A tryptophan sits on a helix of this target, a bacterial DUF6165 family protein, with a run of acidic and basic side chains further along and a short loop nearby. The binder is an antibody Fv. Its residues carry the prefix H: or L: for the heavy or light chain and are numbered sequentially along each, while target residues have no prefix. All structures and binding outcomes here are computed, not measured.

Target sequence: MTDTILVPVSAGELIDKITILNIKQAQIADDAKLANIRYELAELEKVRARLIDSVGDAYAQIPALEQELTDVNLKLWNAEDAIRDLERDGNFGSAFVDVARSIYRLNDGRASAKRKINLALGSSIVEEKGYAQY

Starting design: VH: EVHLQQSGPELVKPGASVKMSCKTSGYLFTFLILHWMKQSHGKSLEWIGGILTYTGTATYNQKFKVRATLTVGRSSSTAYMDLRSLTSEDSAVYYCVRPLSRSRDVKDVWGAGTTVTVSS VL: DIVLTQSPGSLTVSLGQRATISCRASESLIYDGKNYLHWYQQKPGQSPKLLIYRASNQYFGIPARFNGSGSGTDFALTINPVEADDVATYFCQQDPSSPRTFGGGTKLEIK

Predicted complex (target, then binder):
Amino acid sequence: MTDTILVPVSAGELIDKITILNIKQAQIADDAKLANIRYELAELEKVRARLIDSVGDAYAQIPALEQELTDVNLKLWNAEDAIRDLERDGNFGSAFVDVARSIYRLNDGRASAKRKINLALGSSIVEEKGYAQY
Amino acid sequence: EVHLQQSGPELVKPGASVKMSCKTSGYLFTFLILHWMKQSHGKSLEWIGGILTYTGTATYNQKFKVRATLTVGRSSSTAYMDLRSLTSEDSAVYYCVRPLSRSRDVKDVWGAGTTVTVSS
Amino acid sequence: DIVLTQSPGSLTVSLGQRATISCRASESLIYDGKNYLHWYQQKPGQSPKLLIYRASNQYFGIPARFNGSGSGTDFALTINPVEADDVATYFCQQDPSSPRTFGGGTKLEIK
């Protein structure tokens, strides 16, 4: 069985997951983890293709918003490694505090980027309720 | 792909200083911890220190703390190491490294190294 | 500083044979249930290349004939079978403790 279980997720959640999987694919060194990442990414790209077909011209706004989300997730990716290294070393000075504060601000930016994607596609989805369910 | 491009070889006199560079490409420079390693000819490696690119905050191996300074130029995506008061014992290859992350197995990346030769 | 003692300092084996390199740490390398001991290969004029991370995990693209084992303070890198391309110096390295430290290296040669 290769059909995935259909889970109703927002477009913002879908694109967010795709950006994270692309970062992992580029950076993870473990072959078993990479195989799982590639499989999930391939499945989500199929979902993205259906989304594009569903929303048509509204999708033209998404590449720029996806880049904004990628940039935030790349910063989060690096910051999460950095703060854990500082924690491991017992370094709780100004560097730790600055990274910690950046992480929650970056998560706010991530939420904002996802919301922008949802709004850009949401009126089309809300008007065509079936889209929001896909 | 991630790439660390290091500056070319340096020939310097005892007592002088050298500043070497490590330019990153293929990934976001912000929030990285970049490390510097020393390898004298025919010997093993020594960790000099690491720098958080976001704040410019550096941590040093105590052995090198007095003479080494790590800095970053964020606009150029470049990390720097200044090494002062050079002696013949500082003749080595110096690597910049983004080591395998301790938490998420992020790929290990090494520069090609900068050869420093201190001649009297 | 954690001292890593590699043995032997040099090793000569026949093509197709097994090579075993040991690394002993002055303190346990376990952090959060994992062993933070890594193995690097370095050929002349090249940067070190990661082979094995966290004692026994093969880095991506590394042949299965490279195998890491051990826990706590005693670790080994096994190369089986040894091939001509394996002529290099091998280093162990630890990173649960600052400063990060390396073993003295083991030079592998083929008869």

Each mutant is compared with the parent sequence, meaning the best design so far.

What does serine do in place of H:Ile33? This CDR-H1 isoleucine rests against Ala82 and Asp85. The mutant ranks lower. Serine keeps no steady contact, and although H:Leu52 now meets Ala82, H:Leu28 loses Lys75. A small polar side chain probably cannot cover this part of the helix.

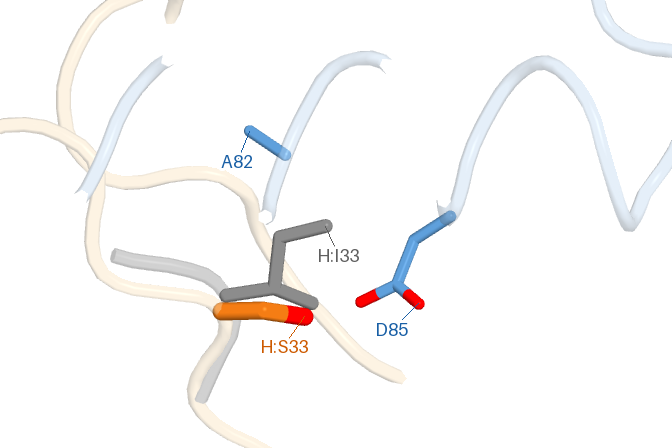
Serine in place of H:Ile33 near Ala82 and Asp85, with the old side chain gray, the new one orange and target residues blue, as in all close-ups. Here and below, any dashes link polar atoms that lie close in one sampled model; some don't hold up in repeat predictions, and the text doesn't count them.

How does glycine fare in place of H:Arg104? The CDR-H3 arginine lies on Trp77, hydrogen bonds to its backbone and forms a salt bridge with Asp81. Predicted affinity is lower, and the mutant has no reliable placement on the target. Glycine has neither the length nor the charge for these interactions, and may also loosen the loop.

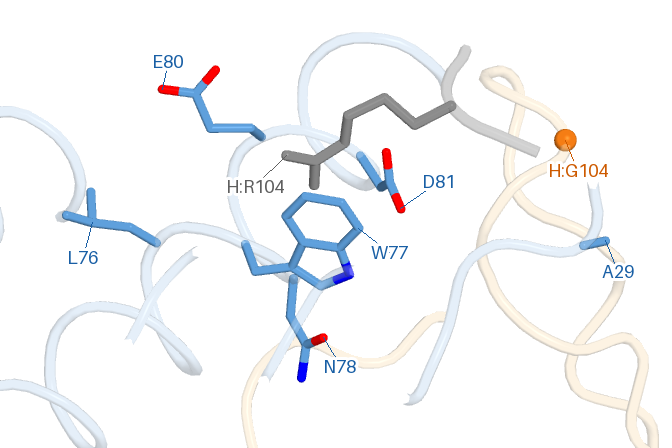
Glycine in place of H:Arg104, overlaid on the parent pose near Trp77 and Asp81.

What about threonine in place of H:Arg98? This arginine, at the base of CDR-H3, only grazes Gln27. The mutation is predicted to impair binding greatly, leaving the pose uncertain. So faint a contact does not explain the loss. Arginine here often braces CDR-H3 in antibodies, so its role may be structural.

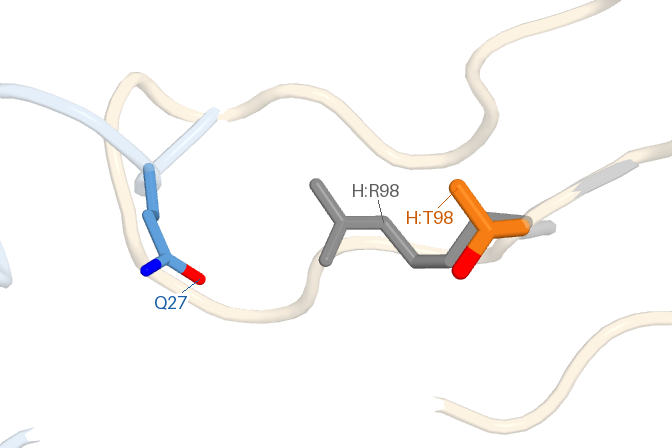
Threonine in place of H:Arg98, overlaid on the parent pose near Gln27.

What happens with tryptophan in place of H:Leu52? The CDR-H2 leucine lightly brushes Ala82, Ala95 and Val99. The predicted effect is negative, and no dependable pose emerges. The indole ring may be too bulky for the space between these residues.

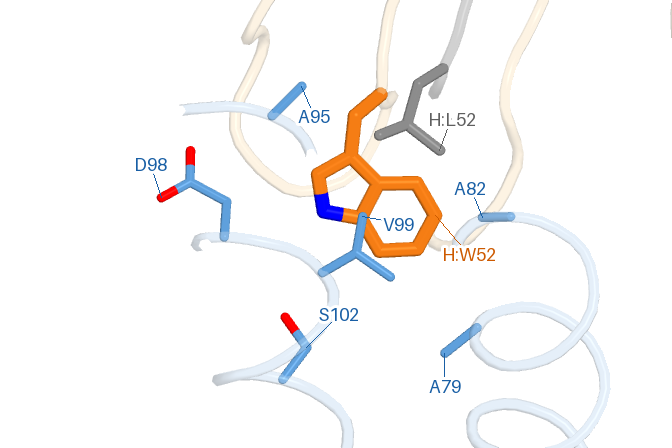
Tryptophan in place of H:Leu52, with Ala82, Ala95 and Val99 among the residues drawn.

What follows from aspartate in place of H:Thr57? This CDR-H2 threonine sits against Ala95. The mutant ranks higher and becomes the parent sequence. Aspartate keeps that contact, and elsewhere H:Tyr27 settles against Asn78. No salt bridge appears, so the contacts offer no clear reason for the gain.

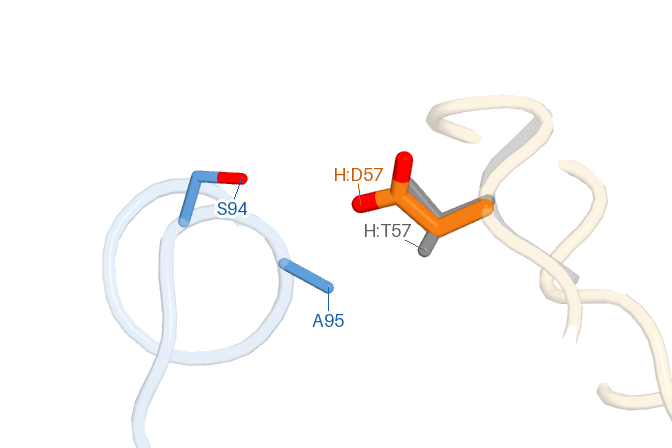
Aspartate in place of H:Thr57, beside Ser94 and Ala95.

What comes of combining arginine in place of H:Leu28, isoleucine in place of H:Thr30 and leucine in place of H:Ser101? In CDR-H1, the leucine lies against Leu74 and Lys75, and both it and the threonine make backbone hydrogen bonds with Asn78. The CDR-H3 serine scarcely reaches Asp81. Predicted affinity is far lower, with no trustworthy pose. A positive charge beside Lys75 could be unfavorable, but the mutations cannot be judged separately.

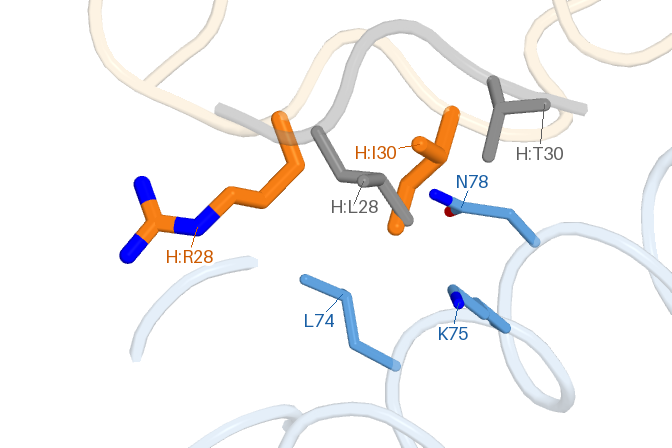
Arginine in place of H:Leu28 and isoleucine in place of H:Thr30, near Leu74, Lys75 and Asn78.

Does arginine in place of H:Lys107 make a difference? The CDR-H3 lysine lies along Gln27, Ile28 and Ala29, hydrogen bonds to the backbone of Ala26 and pairs its own backbone with that of Gln27. The mutation is predicted to improve binding and is carried forward. Arginine keeps those bonds and trades packing on Ile28 for a hydrogen bond to its backbone. Its branched guanidinium tip probably suits the carbonyls exposed where this helix turns into a loop.

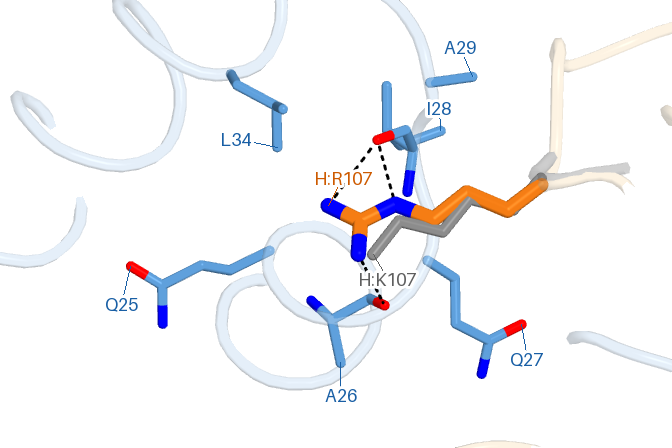
Arginine in place of H:Lys107, beside the stretch from Gln25 to Ala29.

What is the effect of phenylalanine in place of H:Leu100? This CDR-H3 leucine is only just in contact with Ala29. The mutant ranks about the same, so the parent sequence stays. The ring's contact is equally faint, which may be why little changes, even though H:Asp105 no longer sits close to the like charge of Asp30.

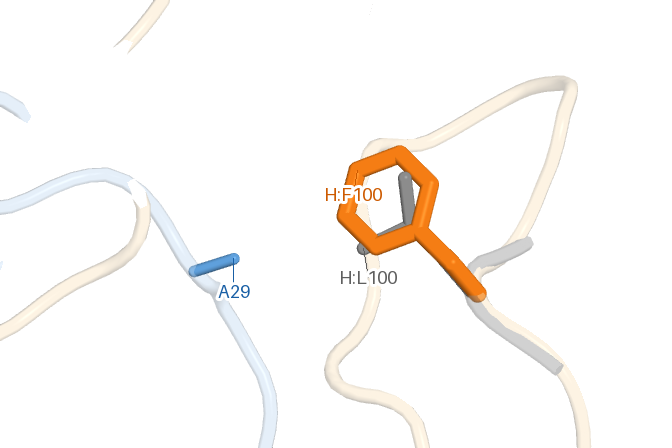
Phenylalanine in place of H:Leu100, near Ala29.

And what if phenylalanine in place of H:Leu100 comes with aspartate in place of H:Thr30 and alanine in place of L:Pro96? The leucine skims Ala29, the threonine has its backbone hydrogen bond with Asn78, and the CDR-L3 proline has no lasting contact. The predicted effect is positive, and all three enter the parent sequence.

H:Asp30 keeps the Asn78 bond and leans on Lys75, H:Phe100 now packs against Ala29, and L:Ala96 makes a backbone hydrogen bond with Arg88. H:Tyr27 lets go of Gln27 and Asn78. An acid beside a lysine and a more flexible CDR-L3 are both plausible benefits. Phenylalanine did little alone, but the gain cannot be assigned to any one mutation.

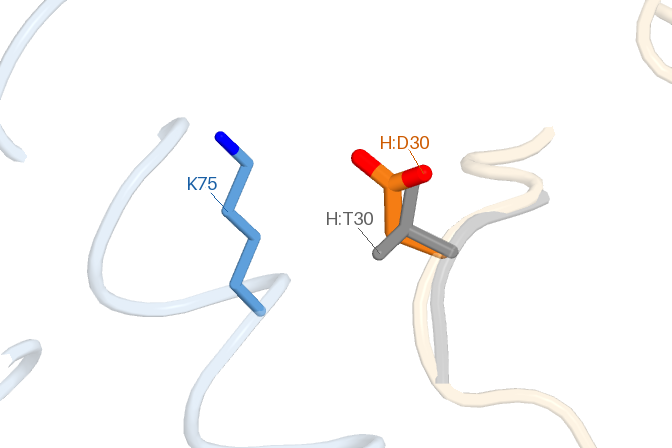
Aspartate in place of H:Thr30, beside Lys75.

How does a mutant rank with serine in place of H:Leu28, leucine in place of H:Arg102 and aspartate in place of H:Ser103? The leucine covers Leu74 and Lys75. In CDR-H3, the arginine forms salt bridges with Asp85 and Asp89, bonds to the Asp85 backbone and lies against Arg88 despite their like charge. The serine hydrogen bonds to Asp81 and touches Arg84.

It ranks far lower. H:Ser28 makes only a backbone bond with Asn78, and H:Leu102 hardly reaches Arg88. H:Asp103 gains a salt bridge with Arg84 but lacks the Asp81 bond. H:Tyr27 regains its contacts, while H:Tyr54 leaves Asp98 and Ser102. The new salt bridge apparently cannot offset the combined losses.

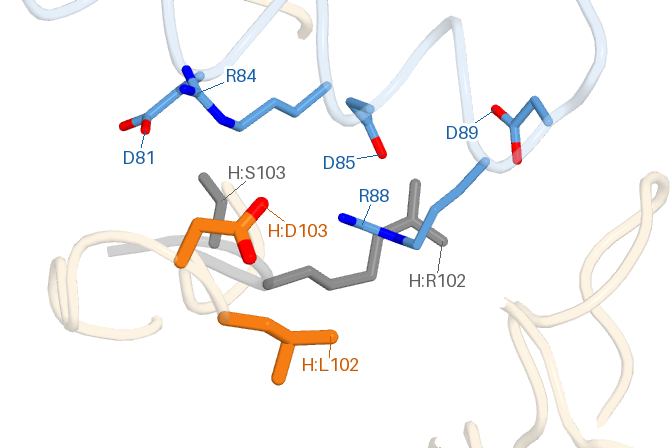
Leucine in place of H:Arg102 and aspartate in place of H:Ser103, among Asp81, Arg84, Asp85, Arg88 and Asp89.

What if the same mutations at H:Arg102 and H:Ser103 accompany tyrosine in place of H:Thr55? In the parent sequence, this CDR-H2 threonine rests on Asp98, while the arginine and serine engage the helix from Asp81 to Asp89. Again, predicted affinity is much lower. H:Tyr55 touches Asp98 and hydrogen bonds to Ser102, but H:Tyr54 loses those same contacts. H:Leu102 remains marginal, H:Asp103 meets Arg84 without a salt bridge, and H:Tyr27 returns to Gln27 and Asn78. The shared CDR-H3 mutations are the likely cause, though this mutant cannot separate them.

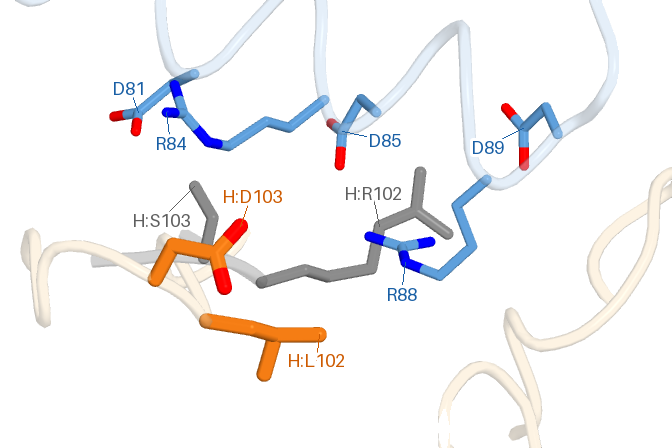
Leucine in place of H:Arg102 and aspartate in place of H:Ser103, with the target's Asp81, Arg84, Asp85, Arg88 and Asp89.

Does isoleucine in place of H:Leu34 matter? This CDR-H1 leucine makes no consistent contact with the target. Predicted affinity is essentially unchanged, and the mutation is not kept. Isoleucine also stays clear, though H:Phe100 slips off Ala29. A similar side chain away from the interface probably disturbs little.

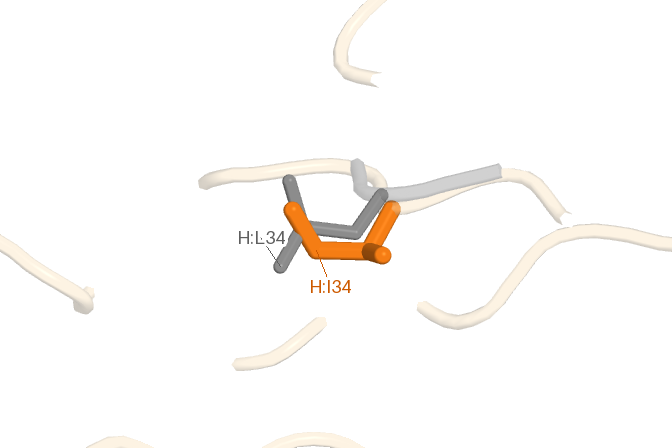
Isoleucine in place of H:Leu34, with no target residue close enough to draw.

What results from lysine in place of H:Arg107, glutamate in place of L:Tyr31 and valine in place of L:Ser98? In the current parent, the arginine bonds to the backbone from Gln25 to Ile28, the CDR-L1 tyrosine lies against Arg88, and the CDR-L3 serine has no steady partner. The set is predicted to impair binding. Lysine keeps the Gln27 backbone pairing but loses the other bonds, and glutamate scarcely meets Arg88 despite its opposite charge. Valine reaches Asp89, while H:Phe100 loses Ala29. The result fits the earlier preference for arginine, although the light-chain mutations may contribute.

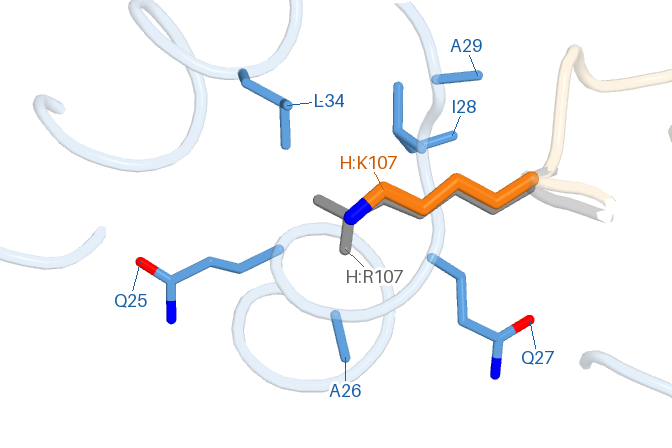
Lysine in place of H:Arg107, beside Gln25 to Ala29 and Leu34.

What does leucine in place of H:Arg102 do on its own? The arginine bridges Asp85 and Asp89 and lies along Arg88. The predicted effect is strongly negative. Leucine merely brushes Arg88, and H:Ile33, H:Tyr54 and H:Phe100 lose Asp85, Asp98 and Ala29, respectively. L:Asp95 gains a salt bridge with Arg88 and H:Tyr27 bonds to Gln27, apparently without compensating. The arginine's charge pairing likely anchors the loop, and losing it could account for much of the drop in both earlier mutants containing this mutation.

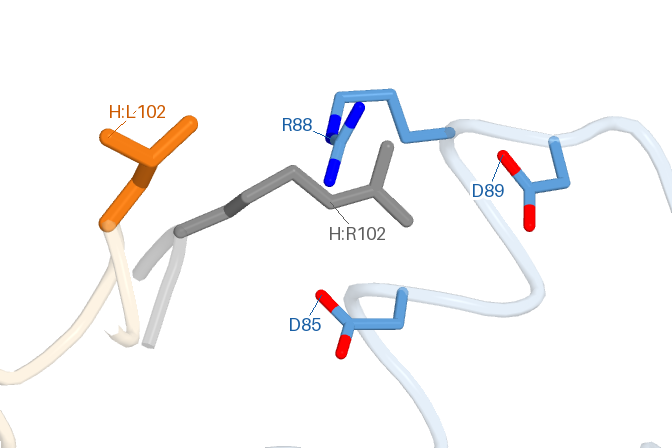
Leucine in place of H:Arg102, near Asp85, Arg88 and Asp89.

The best design overall carries aspartate in place of H:Thr30 and H:Thr57, phenylalanine in place of H:Leu100, arginine in place of H:Lys107 and alanine in place of L:Pro96. It ranks far higher than the starting design, and its interface is predicted with confidence.

Final design: VH: EVHLQQSGPELVKPGASVKMSCKTSGYLFDFLILHWMKQSHGKSLEWIGGILTYTGDATYNQKFKVRATLTVGRSSSTAYMDLRSLTSEDSAVYYCVRPFSRSRDVRDVWGAGTTVTVSS VL: DIVLTQSPGSLTVSLGQRATISCRASESLIYDGKNYLHWYQQKPGQSPKLLIYRASNQYFGIPARFNGSGSGTDFALTINPVEADDVATYFCQQDASSPRTFGGGTKLEIK

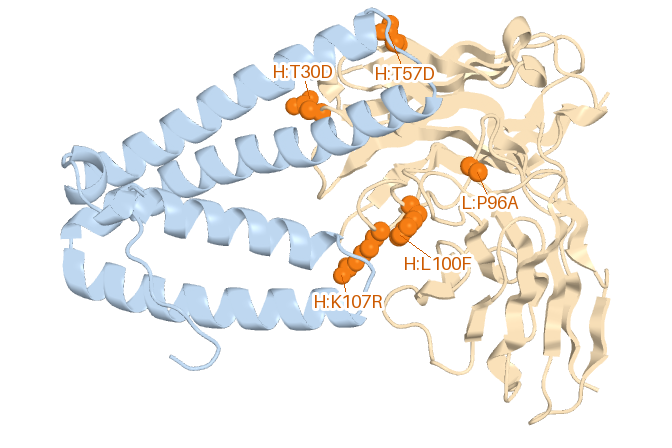
The final complex, with the target pale blue, the binder pale orange and side chains that differ from the start as orange spheres.

Against this target, the predictions favor a CDR-H3 rich in arginine: H:Arg102 for Asp85 and Asp89, H:Arg104 for Trp77 and Asp81, and H:Arg107 for the backbone around Gln27. H:Arg98 is worth keeping despite its slight contact. Nonpolar CDR-H1 side chains cover the helix from Leu74 to Asp85, with the clearest evidence for H:Ile33 over Ala82, while H:Tyr54 holds Asp98 and Ser102 and the light chain flanks Ala29 and Arg88. Aspartate is favored at H:57 and, as part of a combination, at H:30 beside Lys75.

The predictions argue against stripping the charge from those arginines, shrinking H:Ile33 to serine or crowding position H:52 with tryptophan. They also caution against judging a mutation by one new contact, since a mutant can gain a salt bridge and still rank far lower.